The target is small ribosomal subunit protein uS7 from Roseiflexus castenholzii.

Target sequence: MPRRGTIERRIPPPDPRYNSVLVQQFINKVMQRGKKSIAEKIVYQAFDLAAERLKKPAMEIFETAIRNAGPVIEVKPRRVGGATYQVPVEVKSDRRQSLAMRWLLMSARARSGKPMYERLAAELIDAYNNTGATIKRKEDVQRMAEANRAFSHYGRF

Starting minibinder sequence: MREYTEEELEKVATDYAAWQRDYYGEDDDDGEDDPSMDEFVEELLDMKRNGELQSPPYQNGLAMLNVFEEIMRRR

Folding the sequences together gives this model.
Amino acid sequence: MPRRGTIERRIPPPDPRYNSVLVQQFINKVMQRGKKSIAEKIVYQAFDLAAERLKKPAMEIFETAIRNAGPVIEVKPRRVGGATYQVPVEVKSDRRQSLAMRWLLMSARARSGKPMYERLAAELIDAYNNTGATIKRKEDVQRMAEANRAFSHYGRF
Amino acid sequence: MREYTEEELEKVATDYAAWQRDYYGEDDDDGEDDPSMDEFVEELLDMKRNGELQSPPYQNGLAMLNVFEEIMRRR
């Protein structure tokens, strides 16, 4: 039985170092094959390196990177009158954070030549400065949605 | 908007579907009832084959694919 018919996300306990639910959610996305201690080490090492390089608190860097990387609008397929349309839709706060984390991780993993914590730190620094592959993904998603807005009257929900 | 040959349309629509999957991996708020990208691609190709080029869903898809193609050309 669904939980009273609403979509509610389980909120994990906060992470042990920063006491932050957001950081724990990011650790969980980094985790592979249930190896939480490895994911924690990667994230904390990346945070330490980014903070050293920018000379700013790690939490400021992370929270700003997430805020910068989350799209506010996206295109989704929607069925209207028996046909499928590509329509712009608002991205809600929880989804913005989830997409930002996913794209940060994907972009960091696509880097090469360094240990994972260094690649993640580099991507966090770029996203903090509103640049890099993660920000390009966000911008492409928004550009698609904004351009398609002129055609949204065909498939409005 | 530029029109596509049937082969071009299949390729660009398929590329868009793959690009969307990269952006929309595991879903945390979507409910899972959205139409599949395969349905979008097949519907668009059917309209192309049937000459329904002025239909609203075809025009909507064509405009979106034109934008997608432009974004991909810049990479």

All structures and binding outcomes here are computed rather than measured.

## Round 1: D22F and D30M

D22F with D30M sends predicted affinity sharply down. In the parent (the best design so far, here the starting one), Asp22 only grazes target Met106 and Arg137, and Asp30 grazes target Lys76. The variant has no reliable binding pose, so contacts cannot explain the loss.

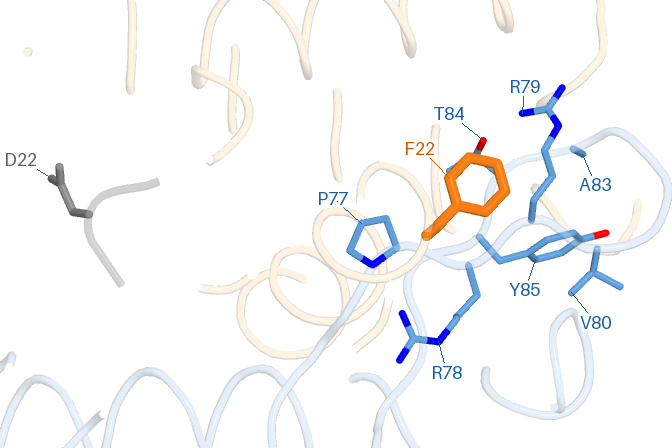
D22F overlaid on the parent's pose (old side chain gray, new orange), with target Pro77, Arg78, Arg79 and Tyr85 among the residues in blue. Only one of the repeated predictions is pictured each time, with dashes for its possible hydrogen bonds; the discussion ignores those that don't recur across predictions.

## Round 2: F68L and I71L

Make F68L and I71L, and recognition of the target is predicted to deteriorate badly. Both helix 3 residues of the parent rest on target Met144, and Ile71 also meets target Asp140 and Arg143. No dependable complex emerges with the leucines, suggesting that shape matters as well as hydrophobicity at one or both positions.

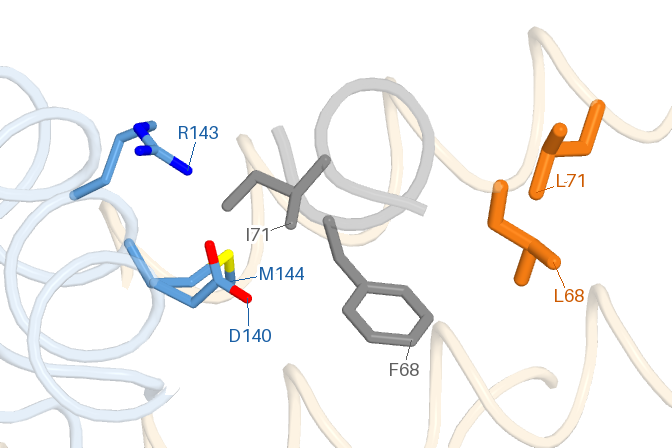
F68L and I71L overlaid on the parent's pose, with target Asp140, Arg143 and Met144.

## Round 3: Y23K and N60S

Predicted binding with Y23K and N60S is far weaker than the parent's. Binder Tyr23 lies against target Trp103, Arg137 and Val141, while binder Asn60 touches target Tyr85 and hydrogen-bonds to the Gln86 backbone. The variant cannot be placed reliably. Lysine may be repelled by the arginine, or serine may be too short for that hydrogen bond.

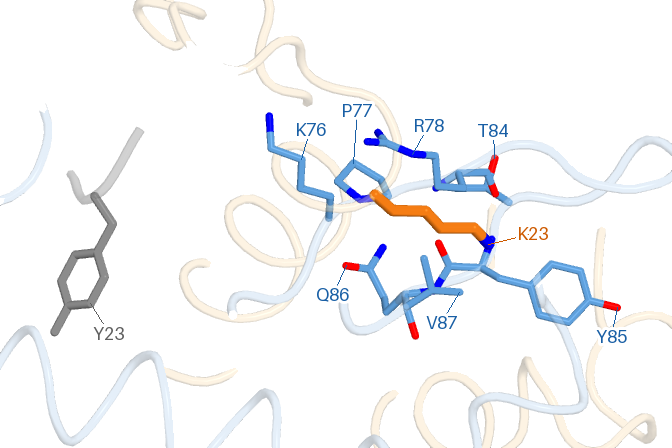
Y23K overlaid on the parent's pose, with target Lys76 to Arg78 and Thr84 to Val87.

## Round 4: D22L

D22L appears to impair modelled binding severely. Binder Asp22, on helix 1, makes only glancing contact with target Met106 and Arg137, yet leucine leaves no trustworthy pose. An acid near that arginine may contribute more than its light contact suggests.

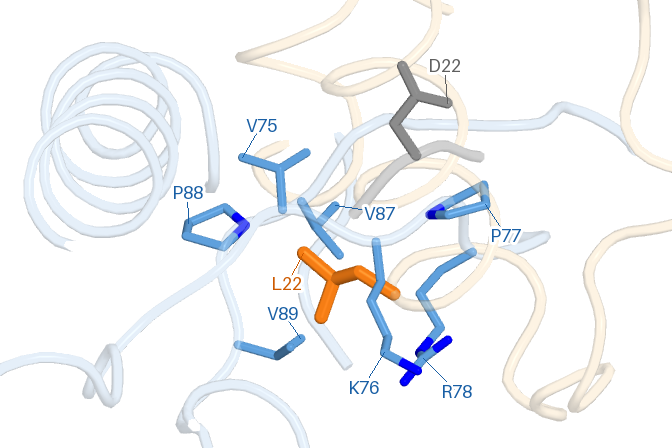
D22L overlaid on the parent's pose, with target Val75 to Arg78 and Val87 to Val89.

## Round 5: D27E

The computed outcome of D27E is essentially no change in binding. Binder loop residue Asp27 skims target Arg9 and Arg102. The longer glutamate forms a salt bridge with Arg102, and binder Tyr16 gains packing against target Gln86. The cost of ordering and desolvating a flexible side chain may cancel the benefit. The parent keeps aspartate.

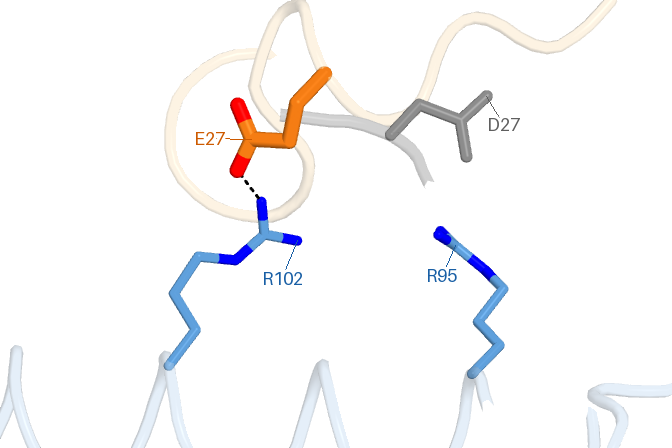
D27E with target Arg95 and Arg102.

## Round 6: D22W and D28W

With D22W and D28W, predicted affinity goes down. Binder Trp22 makes more contact than the aspartate did, leaning on target Met106 and forming a backbone hydrogen bond to Arg102. In the binder's loop, Trp28 only brushes target Lys76 and Arg95, little more than the aspartate managed.

Elsewhere, binder Tyr16 loses its hydrogen bond to target Gln86, Tyr23 its backbone bond to target Trp103, and Tyr24 its packing against target Glu74. The added bulk may shift helix 1 out of place.

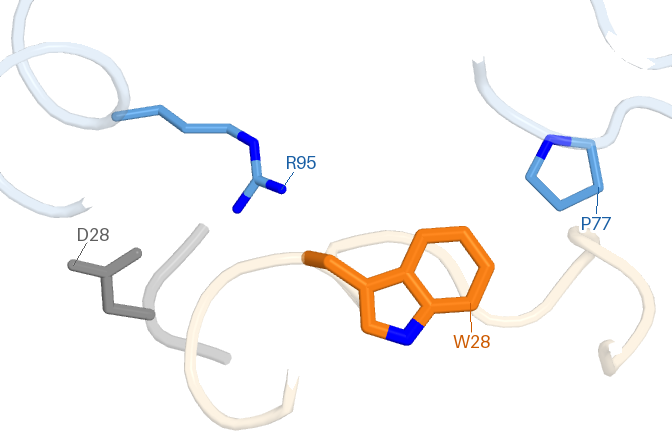
D28W with the parent overlaid on the new pose, showing target Pro77 and Arg95.

## Round 7: P56A

Should P56A be made, recognition is expected to stay about the same. Binder Pro56, in helix 3, touches target Tyr85 and Tyr154. Alanine keeps only the first, while binder Tyr16 picks up packing against target Gln86. The proline ring looks dispensable, but the mutation is not carried forward.

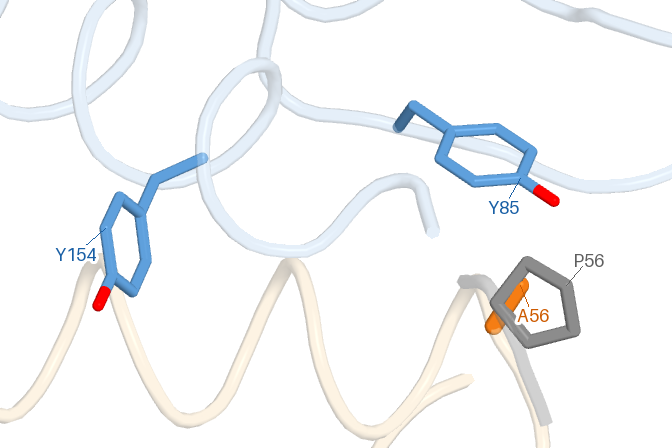
P56A with target Tyr85 and Tyr154.

## Round 8: E43L and A63T

Modelled binding strength with E43L and A63T falls far below the parent's. Binder Glu43, on helix 2, forms a salt bridge with target Arg79 and hydrogen-bonds to Thr84, while binder Ala63 sits against target Phe151. The variant has no convincing pose. Leucine cannot make those polar bonds, and branched threonine may crowd the phenylalanine, but the pair does not separate these effects.

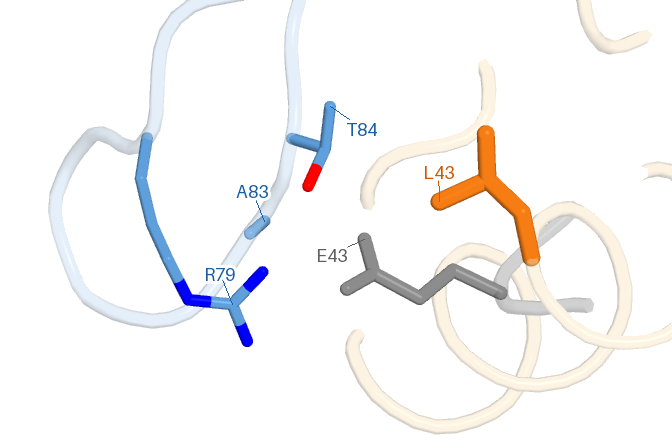
E43L overlaid on the parent's pose, with target Arg79, Ala83 and Thr84.

## Round 9: D27W and P57W

D27W with P57W appears to weaken predicted binding greatly. Binder Asp27 has little target contact, whereas binder Pro57 nestles against target Ala83 and Tyr85. Tryptophan may be too large for the proline's spot, though without a reliable pose either mutation could be responsible.

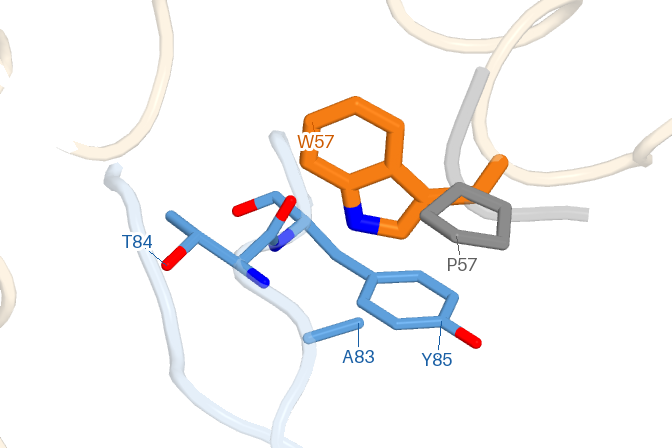
P57W with target Ala83, Thr84 and Tyr85.

## Round 10: G25T

The predicted result of G25T is a large loss of binding. Binder Gly25, in the loop after helix 1, scarcely reaches target Arg102, and the threonine variant finds no dependable pose. Contacts do not explain this. Glycine can adopt backbone angles that threonine disfavors, and the turn may need them.

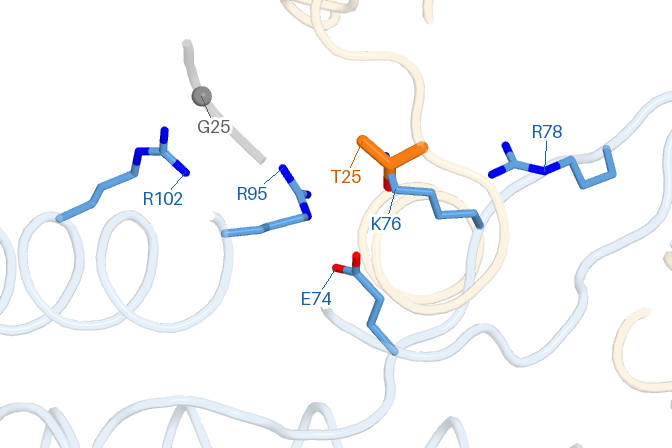
G25T overlaid on the parent's pose, with target Glu74, Lys76, Arg95 and Arg102.

## Round 11: D22F

D22F alone takes predicted affinity steeply down. The aspartate's light contacts with target Met106 and Arg137 again give way to an uncertain pose, so this mutation could account for round 1 without D30M. Every variant with a hydrophobic residue here has done worse, consistent with a preference for the acid.

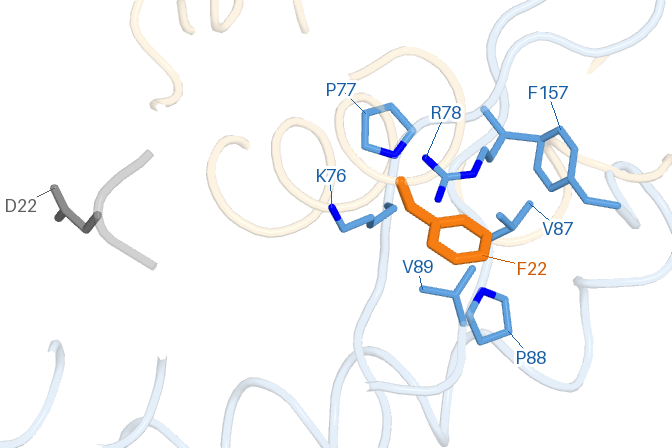
D22F overlaid on the parent's pose, with target Lys76 to Arg78, Val87 to Val89 and Phe157.

## Round 12: E43K

Make E43K, and recognition is predicted to continue much as before. Lysine gives up the glutamate's salt bridge to target Arg79 and its hydrogen bonds to target Thr84, which it now only grazes. Those bonds apparently add little net benefit, so their loss alone is unlikely to explain round 8. The parent is unchanged.

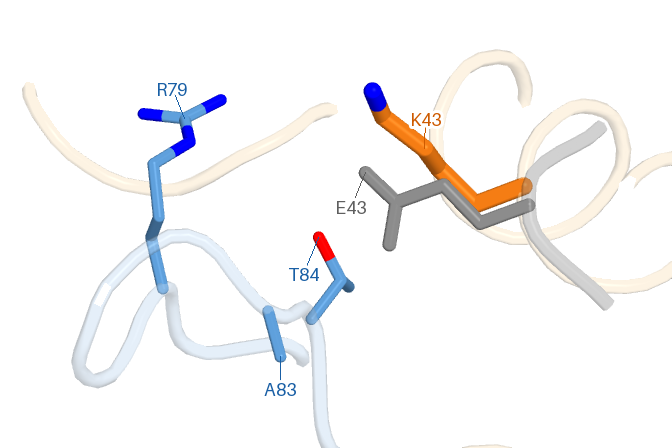
E43K with target Arg79, Ala83 and Thr84.

## Round 13: D27R

Predicted binding strength for D27R is higher than the parent's. Where aspartate hovered near target Arg9 and Arg102, arginine forms a salt bridge with target Glu74 and hydrogen-bonds to the Val75 backbone. Binder Tyr16 and Met37 also gain packing against target Gln86.

Arginine's reach and multiple hydrogen-bond donors probably tie the loop to this target strand, outweighing the like charge of nearby target Arg95. Glutamate's salt bridge in round 5 brought no gain, so the partner and geometry seem to matter. D27R joins the parent.

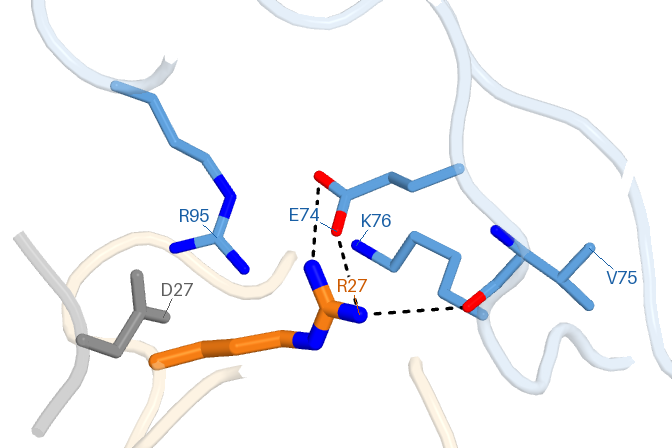
D27R with target Glu74, Val75, Lys76 and Arg95.

## Round 14: M1G and N60D

M1G with N60D appears to impair computed binding heavily. Binder Met1 has no lasting target contact, while binder Asn60 hydrogen-bonds to the backbone of target Gln86. Aspartate has a similar shape but lacks the amide donor, making N60D the likelier cause. It is not tested alone, however, and there is no reliable pose to inspect.

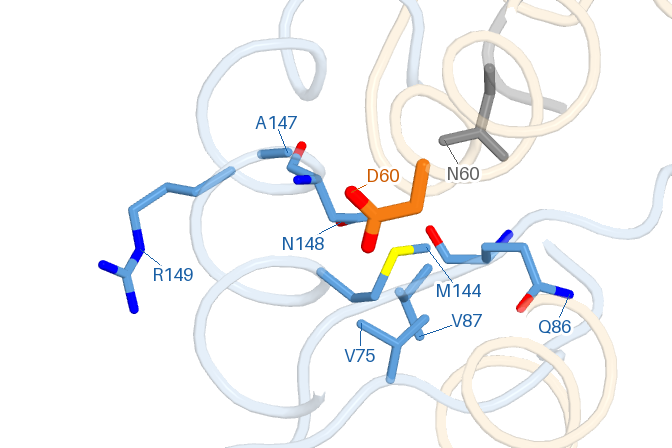
N60D overlaid on the parent's pose, with target Gln86, Val87, Met144 and Asn148.

## Round 15: F40Y

The modelled outcome of F40Y is a major loss of binding. Binder Phe40, on helix 2, lies against target Thr84 and Gln86. Tyrosine adds only a hydroxyl, yet the variant cannot be placed with confidence. That group may lack room or a hydrogen-bonding partner.

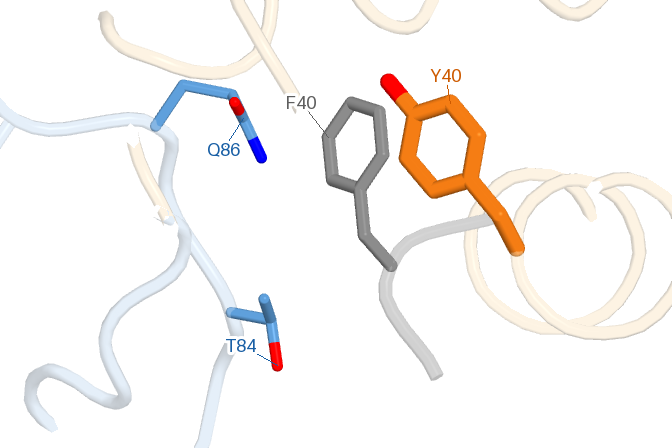
F40Y overlaid on the parent's pose, with target Thr84 and Gln86.

## Round 16: Y24F and R75K

With Y24F and R75K, predicted affinity goes up. In the current parent, Tyr24 on helix 1 contacts target Glu74, Trp103 and Val141. Phenylalanine keeps the last two and trades Glu74 for Leu99, a more hydrophobic setting that plausibly suits a ring without a hydroxyl.

At the binder's C-terminus, Lys75 drops the arginine's salt bridge to target Asp140 and makes no stable contact. Y24F therefore looks the likelier source of the gain, but neither is tested alone. Both are carried forward alongside D27R.

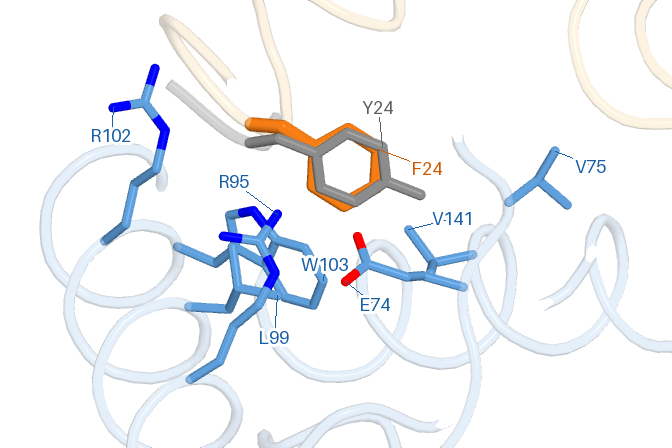
Y24F with target Glu74, Leu99, Trp103 and Val141.

## Round 17: A63F

Should A63F be made, recognition is expected to deteriorate sharply. Binder Ala63 on helix 3 already touches target Phe151, and phenylalanine yields no credible pose. There is probably room only for a small side chain, which would also fit the loss with A63T in round 8.

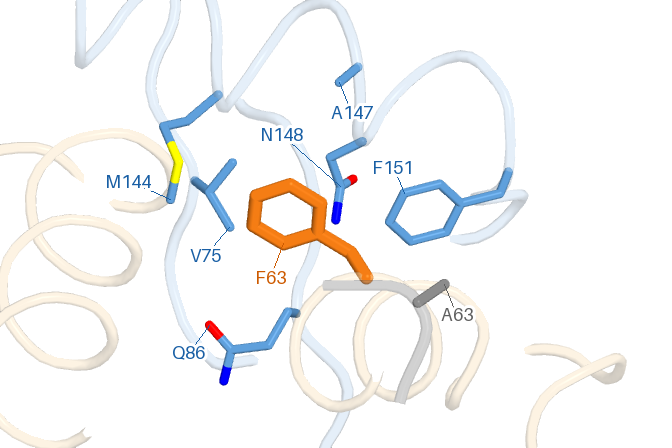
A63F overlaid on the parent's pose, with target Met144, Ala147, Asn148 and Phe151.

## Round 18: F40Y

On the updated parent, F40Y gives lower predicted binding strength. This time a pose is available: tyrosine meets target Thr84 and Gln86 as phenylalanine did, but gains no hydrogen bond to the target, and binder Met37 loses contact with target Pro77. The hydroxyl may disturb neighboring packing for no return. Phenylalanine stays.

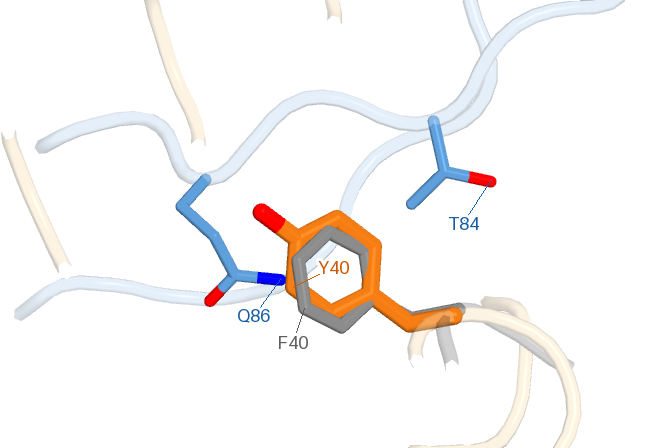
F40Y with target Thr84 and Gln86.

## What the predictions favor

The best design comes from round 16 and carries Y24F, D27R and R75K. It has a confidently modelled interface and is predicted to bind far better than the start.

Final sequence: MREYTEEELEKVATDYAAWQRDYFGERDDDGEDDPSMDEFVEELLDMKRNGELQSPPYQNGLAMLNVFEEIMRRK

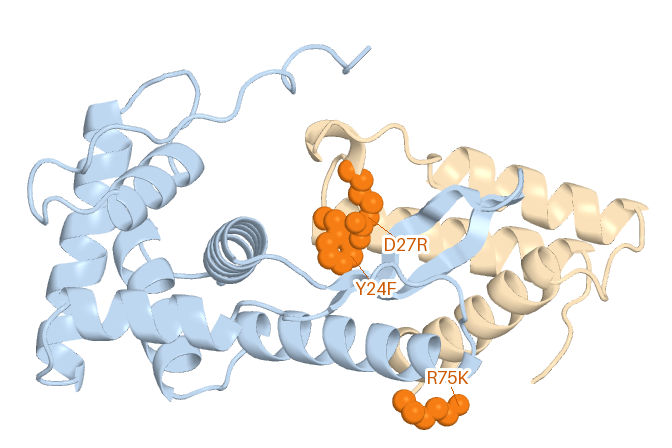
The final complex, with the target pale blue, the binder pale orange and the side chains changed by Y24F, D27R and R75K as orange spheres.

Against the target's helices, the predictions favor aromatic and hydrophobic side chains. Binder Tyr23 and Phe24 cover the patch around target Leu99, Trp103 and Val141, while binder Tyr16, Trp19, Met64, Val67, Phe68 and Ile71 surround target Met144. Along the target's strands, they favor binder Arg27 for target Glu74 and the Val75 backbone, Phe40 against target Thr84 and Gln86, and probably the amide of Asn60.

On the binder, they also favor keeping aspartate at 22, glycine at 25 and a small residue at 63, whereas 43 tolerates lysine and 56 alanine. The changes to avoid are hydrophobic residues at 22, a hydroxyl on the ring at 40, bulk at 63 and paired leucines at 68 and 71.